# A nanobody against a Streptomycetaceae cupin

The target was a Cupin 2 conserved barrel domain-containing protein from Streptomycetaceae.

Target sequence: MLVPAGADLVGAQGVRISERVSTATVGSARLCGFFATLGPGERTAVHHHAEEETVVLLTAGSCDVFSGAGLSGGVHMRVGDVVFIPSGCVHQVLAGPHGFTAFEVRSGGMDRTELVDPA

Starting nanobody: ELQLVESGGGLVQAGGSLTVSCAASGSTSSIILMGWSRQAPGKERELVAEIYRLGSIYYADTVKGRFTISRDNAKNTLYLQMNSLKPEDTAMYYCAAAGLDDQSQEPFDYWGQGTQVTVSG

Co-folded model of the target and the binder:
Amino acid sequence: MLVPAGADLVGAQGVRISERVSTATVGSARLCGFFATLGPGERTAVHHHAEEETVVLLTAGSCDVFSGAGLSGGVHMRVGDVVFIPSGCVHQVLAGPHGFTAFEVRSGGMDRTELVDPA
Amino acid sequence: ELQLVESGGGLVQAGGSLTVSCAASGSTSSIILMGWSRQAPGKERELVAEIYRLGSIYYADTVKGRFTISRDNAKNTLYLQMNSLKPEDTAMYYCAAAGLDDQSQEPFDYWGQGTQVTVSG
Repeated sequence: MLVPAGADLVGAQGVRISERVSTATVGSARLCGFFATLGPGERTAVHHHAEEETVVLLTAGSCDVFSGAGLSGGVHMRVGDVVFIPSGCVHQVLAGPHGFTAFEVRSGGMDRTELVDPA
Repeated sequence: ELQLVESGGGLVQAGGSLTVSCAASGSTSSIILMGWSRQAPGKERELVAEIYRLGSIYYADTVKGRFTISRDNAKNTLYLQMNSLKPEDTAMYYCAAAGLDDQSQEPFDYWGQGTQVTVSG
């Protein structure tokens, strides 16, 4: 099945989302898939997905992903890099100097983003 | 709280070199992005260079090849080494930073008061 274009929206964490695979678009029960975009130097809210696992493929630009307790962990993503984010993993993404676009796949059937207040 | 204090500005002849510094204090372990912006009289502030915690570096086209941004993490100090200076580089140079846990529509959350660089020539 060719996946039709879905809604354009802004996620609770502040990323611009182009929906692709979801219950609404294709009746998916266990996965969602979408493009996520941030402009240069923009940051997401600190957040996690309590029950969902996430795979992130960077398709344009670059970003830094900070994760874990106190956001002490960090990885730099270049185009073609893949990051796995476990369920419940608190993270924040900082877009590189040219912004980024990524394709994300998330498990669990329904997308849930929970904001974590900064301490 | 994060505080940024610039130093090292001054008067230099065209073709010369100058290094400006920015000392960061307070919540420095939360810094994920630092940079330099400048504002000349009658002009809008422009981004000059930035350095990300994880190593990415950006330069404005107007300074590429002449300016070098670097940071000493042990001293929490950001540097901008400026070579081959031109009269057009005359400006107030501002240090700026972004921290962890801050959600922002702006790249930088914290700003210094600036240091003046004047290129005669």

Numbering runs sequentially along each chain and follows no antibody scheme. The site combined target strands carrying D64, F66, Q92 and L94 with loops around R43, L71 and P97. Each variant was compared with the working design, the best so far. All structures and outcomes are computed predictions, untested by experiment.

## CDR3 along the target's R43 loop

The first change, Q103Y, replaced a CDR3 glutamine resting on target A45. Against the starting design, predicted binding was about equivalent, and the change was dropped. The tyrosine found no lasting partner, and binder E106 lost a backbone hydrogen bond to target R43.

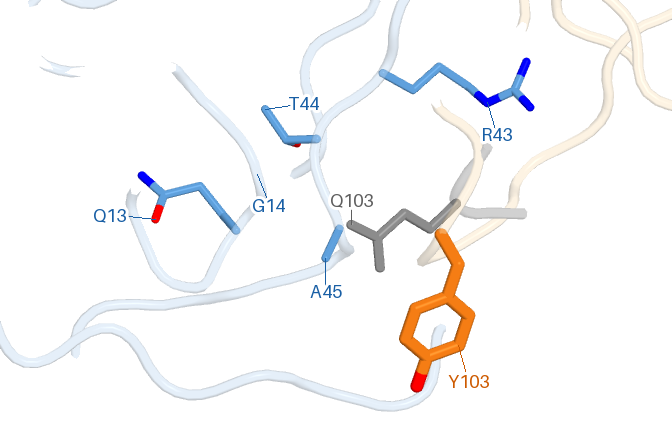
Q103Y near target T44 and A45, with the old side chain gray, the new one orange and target residues blue. The close-ups each come from a single predicted structure, whose polar contacts are dashed; the discussion ignores those that don't recur across predictions.

S104G and D109S changed a serine grazing target R43 and an aspartate salt-bridged to it. Computed affinity turned out essentially unchanged, and neither was kept. Both new residues made only glancing contact, but binder D102 took up a salt bridge to R43, perhaps compensating.

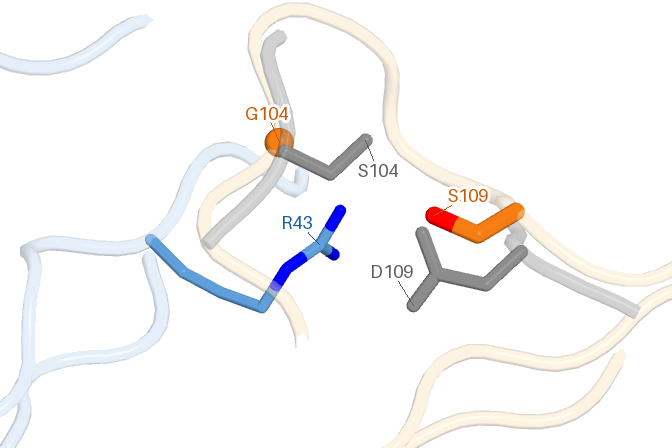
S104G and D109S beside target R43.

## CDR2 and the base of CDR3

Y52I was paired with D109S, again removing that salt-bridging aspartate. In CDR2, Y52 lay against target L94, G96 and P97 and hydrogen-bonded to the backbone of A95 and G96. Relative to the working design, the pair made the modelled interaction far weaker, with no reliable pose. Since D109S had been tolerated alongside S104G, isoleucine seemed the likelier cause.

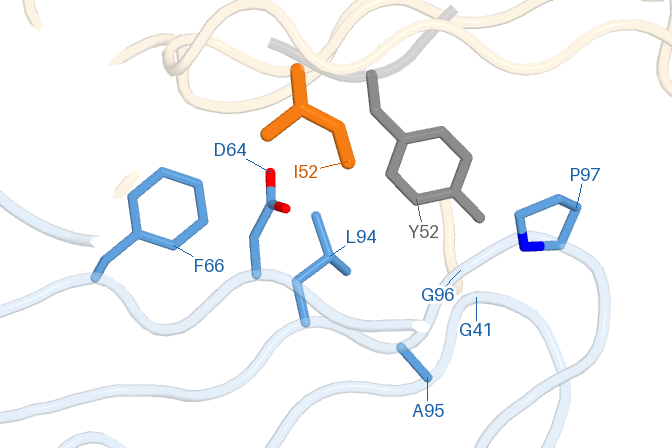
Y52I beside target L94, G96 and P97.

Y52W enlarged the same tyrosine, while G99E put an acid at a CDR3 glycine that brushed target R43. Against the working design, predicted binding was far weaker. The nanobody could not be placed confidently, and either change might have been responsible.

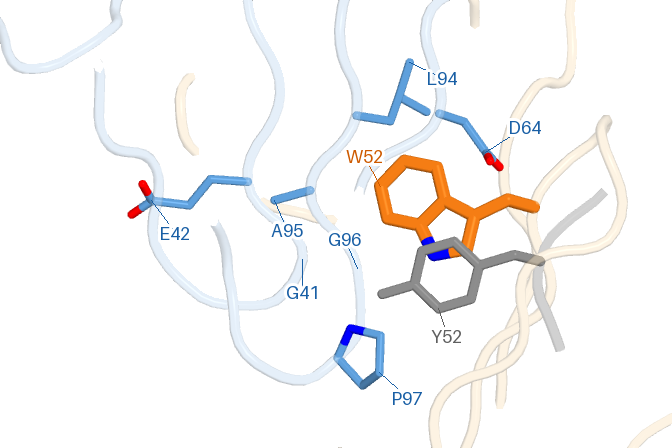
Y52W near target L94, A95 and P97.

A98Y replaced an alanine at the base of CDR3, just within reach of target R43. Computed affinity came out much lower. No convincing complex formed, possibly because the ring had no room beneath the loop.

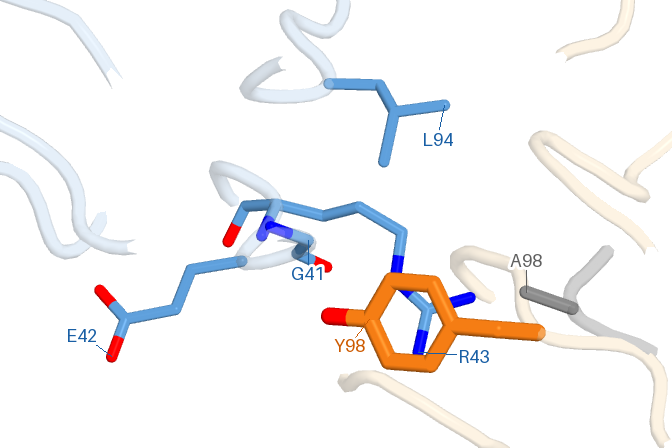
A98Y laid onto the earlier design's pose, near target E42 and R43.

L54W came with G99Q, at the glycine beside target R43. In CDR2, L54 nestled among target D64, F66, G74, V75 and H76. The pair made the predicted interaction far weaker and left the pose uncertain. Tryptophan may have overfilled that patch, though its effect was not isolated. The starting sequence remained the working design.

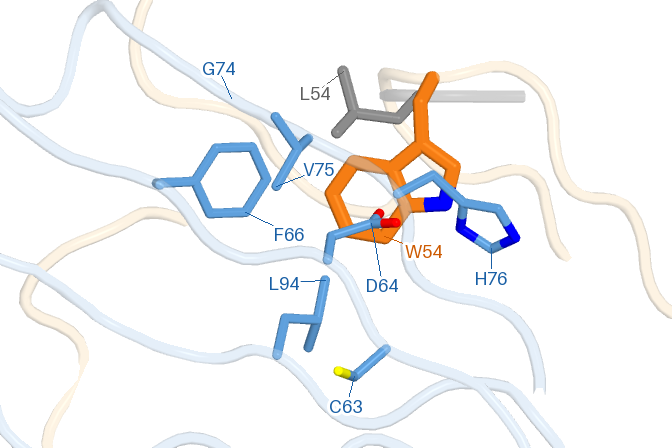
L54W laid onto the earlier design's pose, against target D64, F66 and H76.

## The middle of CDR3

D102K and Q105R made CDR3 more positive. D102 had a backbone hydrogen bond to target Q92, while Q105 had no consistent partner. Against the working design, predicted binding was stronger, and both were carried forward. R105 reached target G14, although K102 only skimmed R43 and Q92, and binder D101 left target P118. The arginine's reach or the altered charge may have helped.

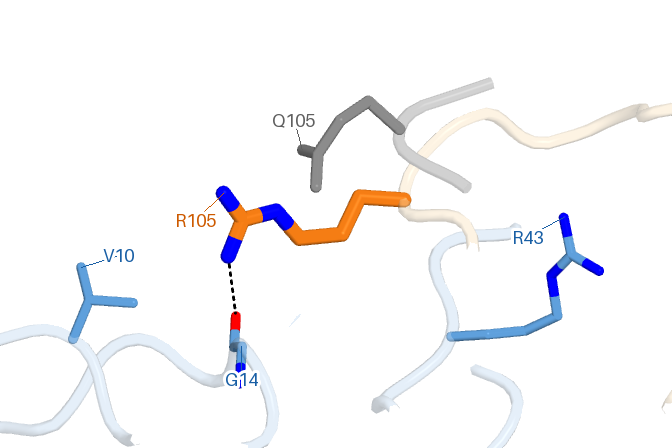
Q105R near target V10, G14 and R43.

E50Y replaced a CDR2 glutamate grazing target P97, and L100F a CDR3 leucine lying on target F66 and L71. Modelled affinity turned out lower. Y50 made little contact, and F100 kept L71 but traded F66 for G70. Binder G99 also lost its backbone bond to target R43, and these losses perhaps outweighed contacts gained elsewhere.

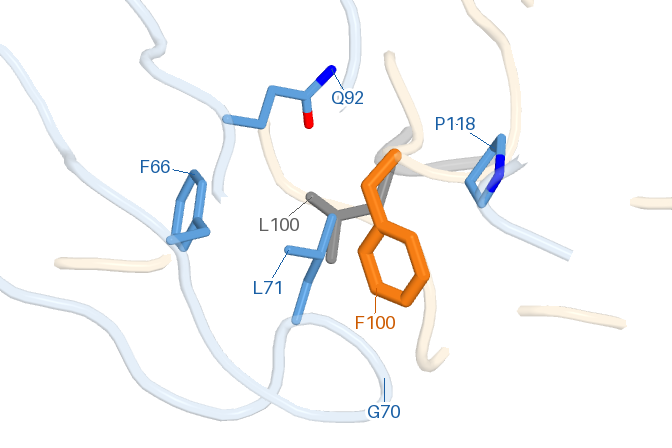
L100F among target F66, G70 and L71.

## The strand face around target D64 and L94

L54K put a charge in place of the leucine covering target D64, F66 and G74 through H76. It made the predicted interaction far weaker, with no dependable pose. Despite the nearby acid, this patch appeared to prefer a compact, nonpolar side chain.

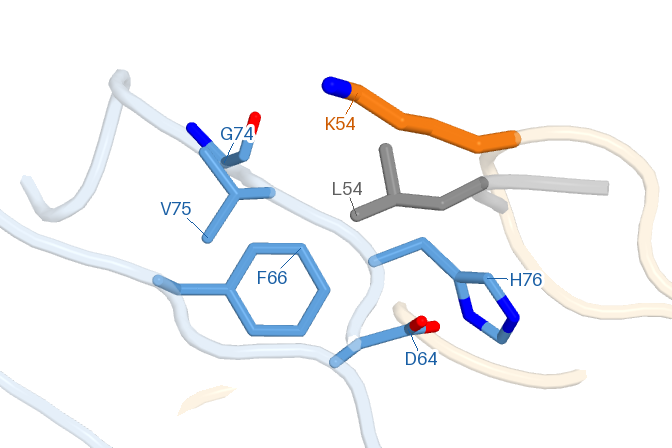
L54K laid onto the earlier design's pose, near target D64 and F66.

L33I moved the branch point of a CDR1 side chain touching target L94. Against the working design, computed binding was weaker. Isoleucine still touched L94, so the contacts did not explain the loss.

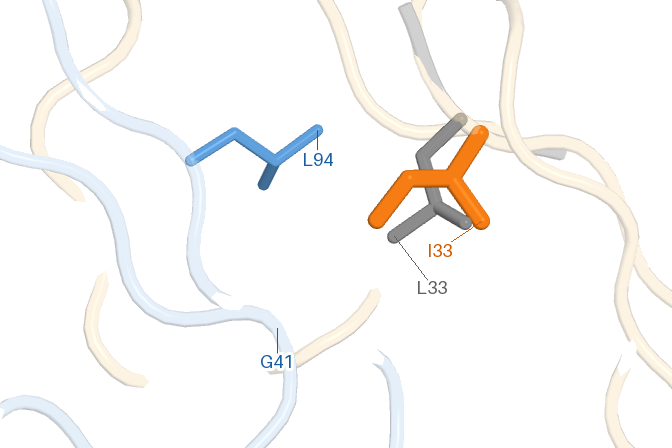
L33I near target G41 and L94.

Y52T shortened the tyrosine spanning target L94 through P97, and G99I replaced the glycine whose backbone bonded to target R43. Predicted affinity came out higher, and both joined the working design. T52 hydrogen-bonded to target D64, I99 kept the backbone bond, and binder R53 gained bonds to the backbone of target G70 and L71. Binder I32, L54 and L100 each lost some packing. CDR2 may have settled into a better polar fit, but neither change could be credited alone.

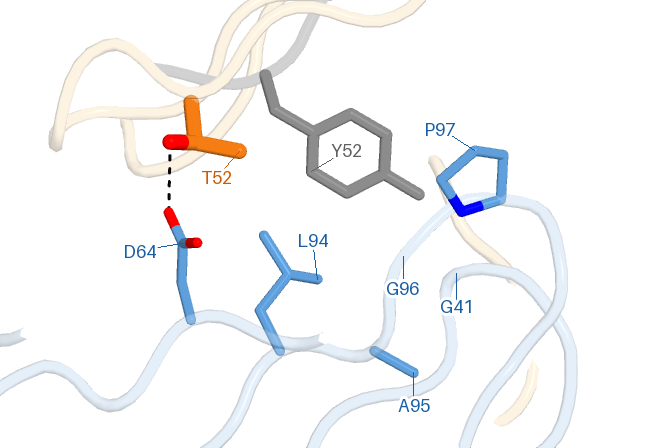
Y52T with target D64, L94 and P97.

## The flanking loops and their neighboring strands

K102T replaced a lysine loosely touching target R43 through A45 and Q92, and Q103Y a glutamine against target G14, T44 and A45. Together they made the modelled interaction weaker. Y103 kept those partners and T102 stayed peripheral. Binder R53 lost its packing against target L71, but the contacts offered little further explanation.

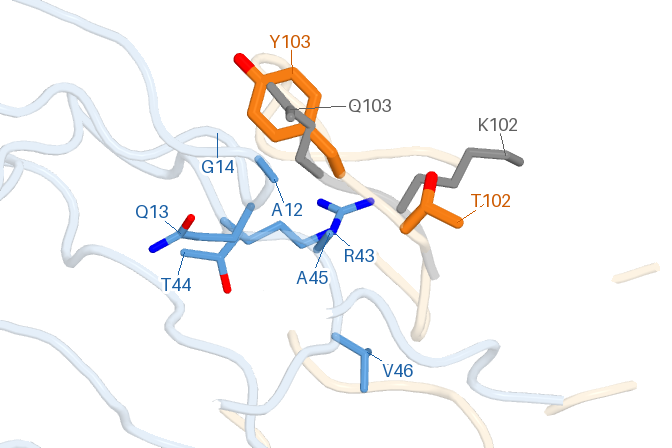
Q103Y and K102T near target G14, T44 and A45.

R53D reversed the charge of the CDR2 arginine that bonded to the backbone of target G70 and L71 and leaned on L71 and S72. Against the working design, predicted binding was far weaker. D53 touched target F66 instead, probably because a short carboxylate could neither reach that loop nor donate hydrogen bonds to its carbonyls.

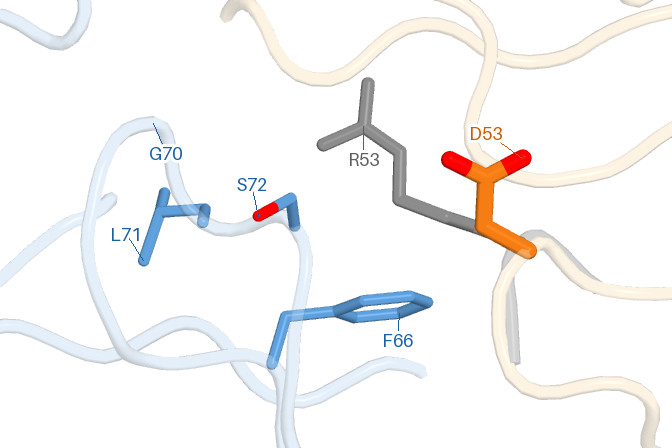
R53D with target F66, G70, L71 and S72.

T52Y returned tyrosine to the position bonded to target D64, while K102W replaced the lysine skimming target Q92 and the R43 loop. Computed affinity turned out much lower. Y52 recovered its old contacts and W102 reached target V46, D117 and P118, but the pose shifted and binder R53 lost its bonds to target G70 and L71. The aromatic contacts apparently did not repay that rearrangement.

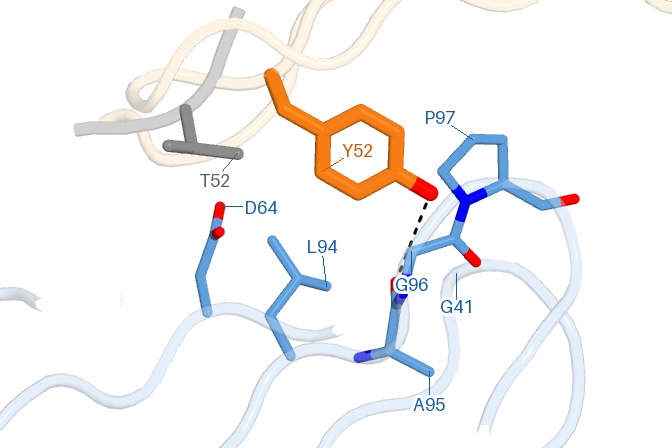
T52Y near target D64, L94 and P97.

L54R replaced the leucine on target D64, F66 and G73 through V75. It came with S104Y, at a serine lying against target R43 and bonded to it backbone to backbone. The pair made the predicted interaction far weaker, leaving no trustworthy pose. The resemblance to L54K cast suspicion on the charge at binder position 54.

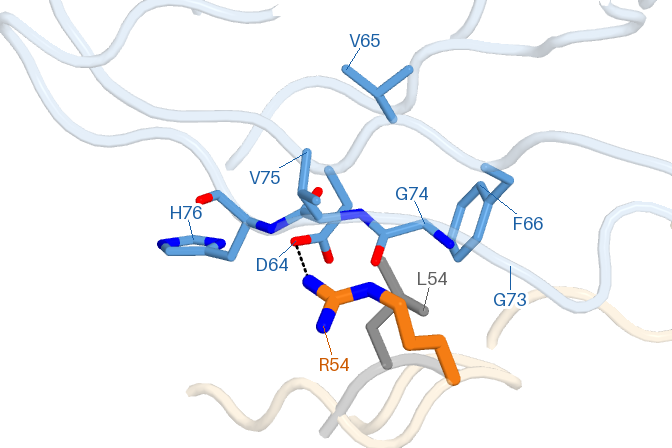
L54R against target D64, F66 and V75.

S104Y, at that same serine, next appeared with R105Y. R105 formed a salt bridge with target E42 and bonded to the backbone of G14, though close to the positive R16. Against the working design, modelled binding was weaker. Y104 preserved the serine's contacts, whereas Y105 merely brushed E42, suggesting that losing the arginine's polar bonds was the cost.

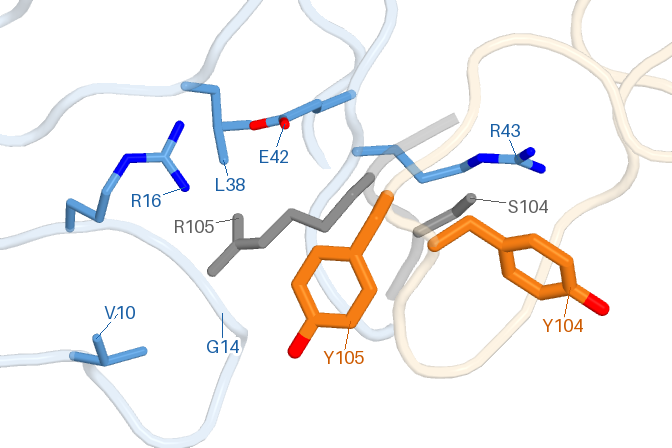
R105Y and S104Y near target G14, E42 and R43.

D101G removed a CDR3 side chain in marginal contact with target V46 and Q92. Predicted affinity came out higher, and the change was kept. Both G101 and K102 gained backbone hydrogen bonds to Q92, although binder R53 retained only its bond to target L71. Glycine's flexibility probably let the main chain approach more closely.

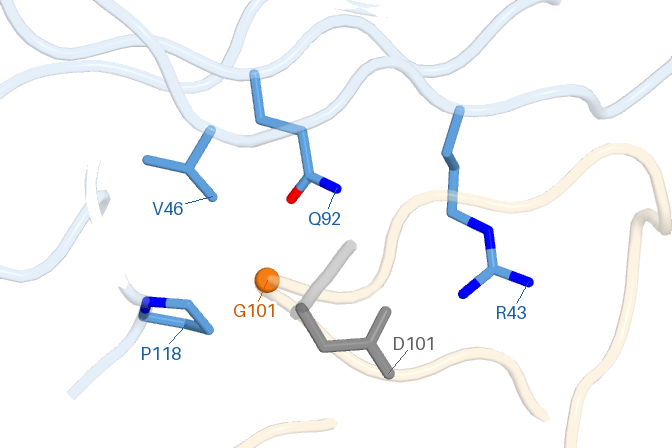
D101G beside target V46 and Q92.

## The interface as a whole

The best design carried Y52T, G99I, D101G, D102K and Q105R, and its predicted binding ranked far above the start.

Final nanobody: ELQLVESGGGLVQAGGSLTVSCAASGSTSSIILMGWSRQAPGKERELVAEITRLGSIYYADTVKGRFTISRDNAKNTLYLQMNSLKPEDTAMYYCAAAILGKQSREPFDYWGQGTQVTVSG

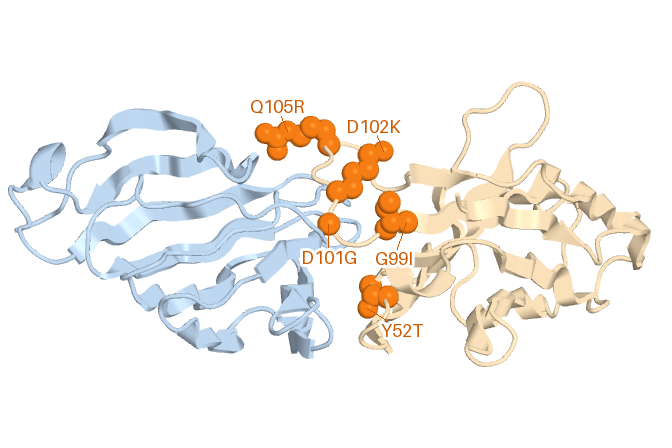
The final complex, with the target pale blue, the binder pale orange and side chains that differ from the start as orange spheres.

On the target's strand face, the predictions favored aliphatic packing: binder L54 and I32 on F66, L33 on L94, and L100 across F66 and L71. Around these, the small hydroxyl side chains of binder T52 and S56 bonded to target D64, while the long donor R53 reached the backbone of target L71.

Along CDR3 they favored main-chain hydrogen bonds, from binder positions 99, 104 and 106 to target R43, and from a flexible G101 and its neighbor K102 to target Q92. Arginine at binder position 105 suited target E42 and G14.

The predictions argued against positive charge at binder position 54, an acid at 53, tyrosine at 98 and isoleucine at 33. No variant that introduced an aromatic ring improved predicted binding, though most carried a second change. Overall, they favored compact packing bordered by well-placed hydrogen bonds over added bulk.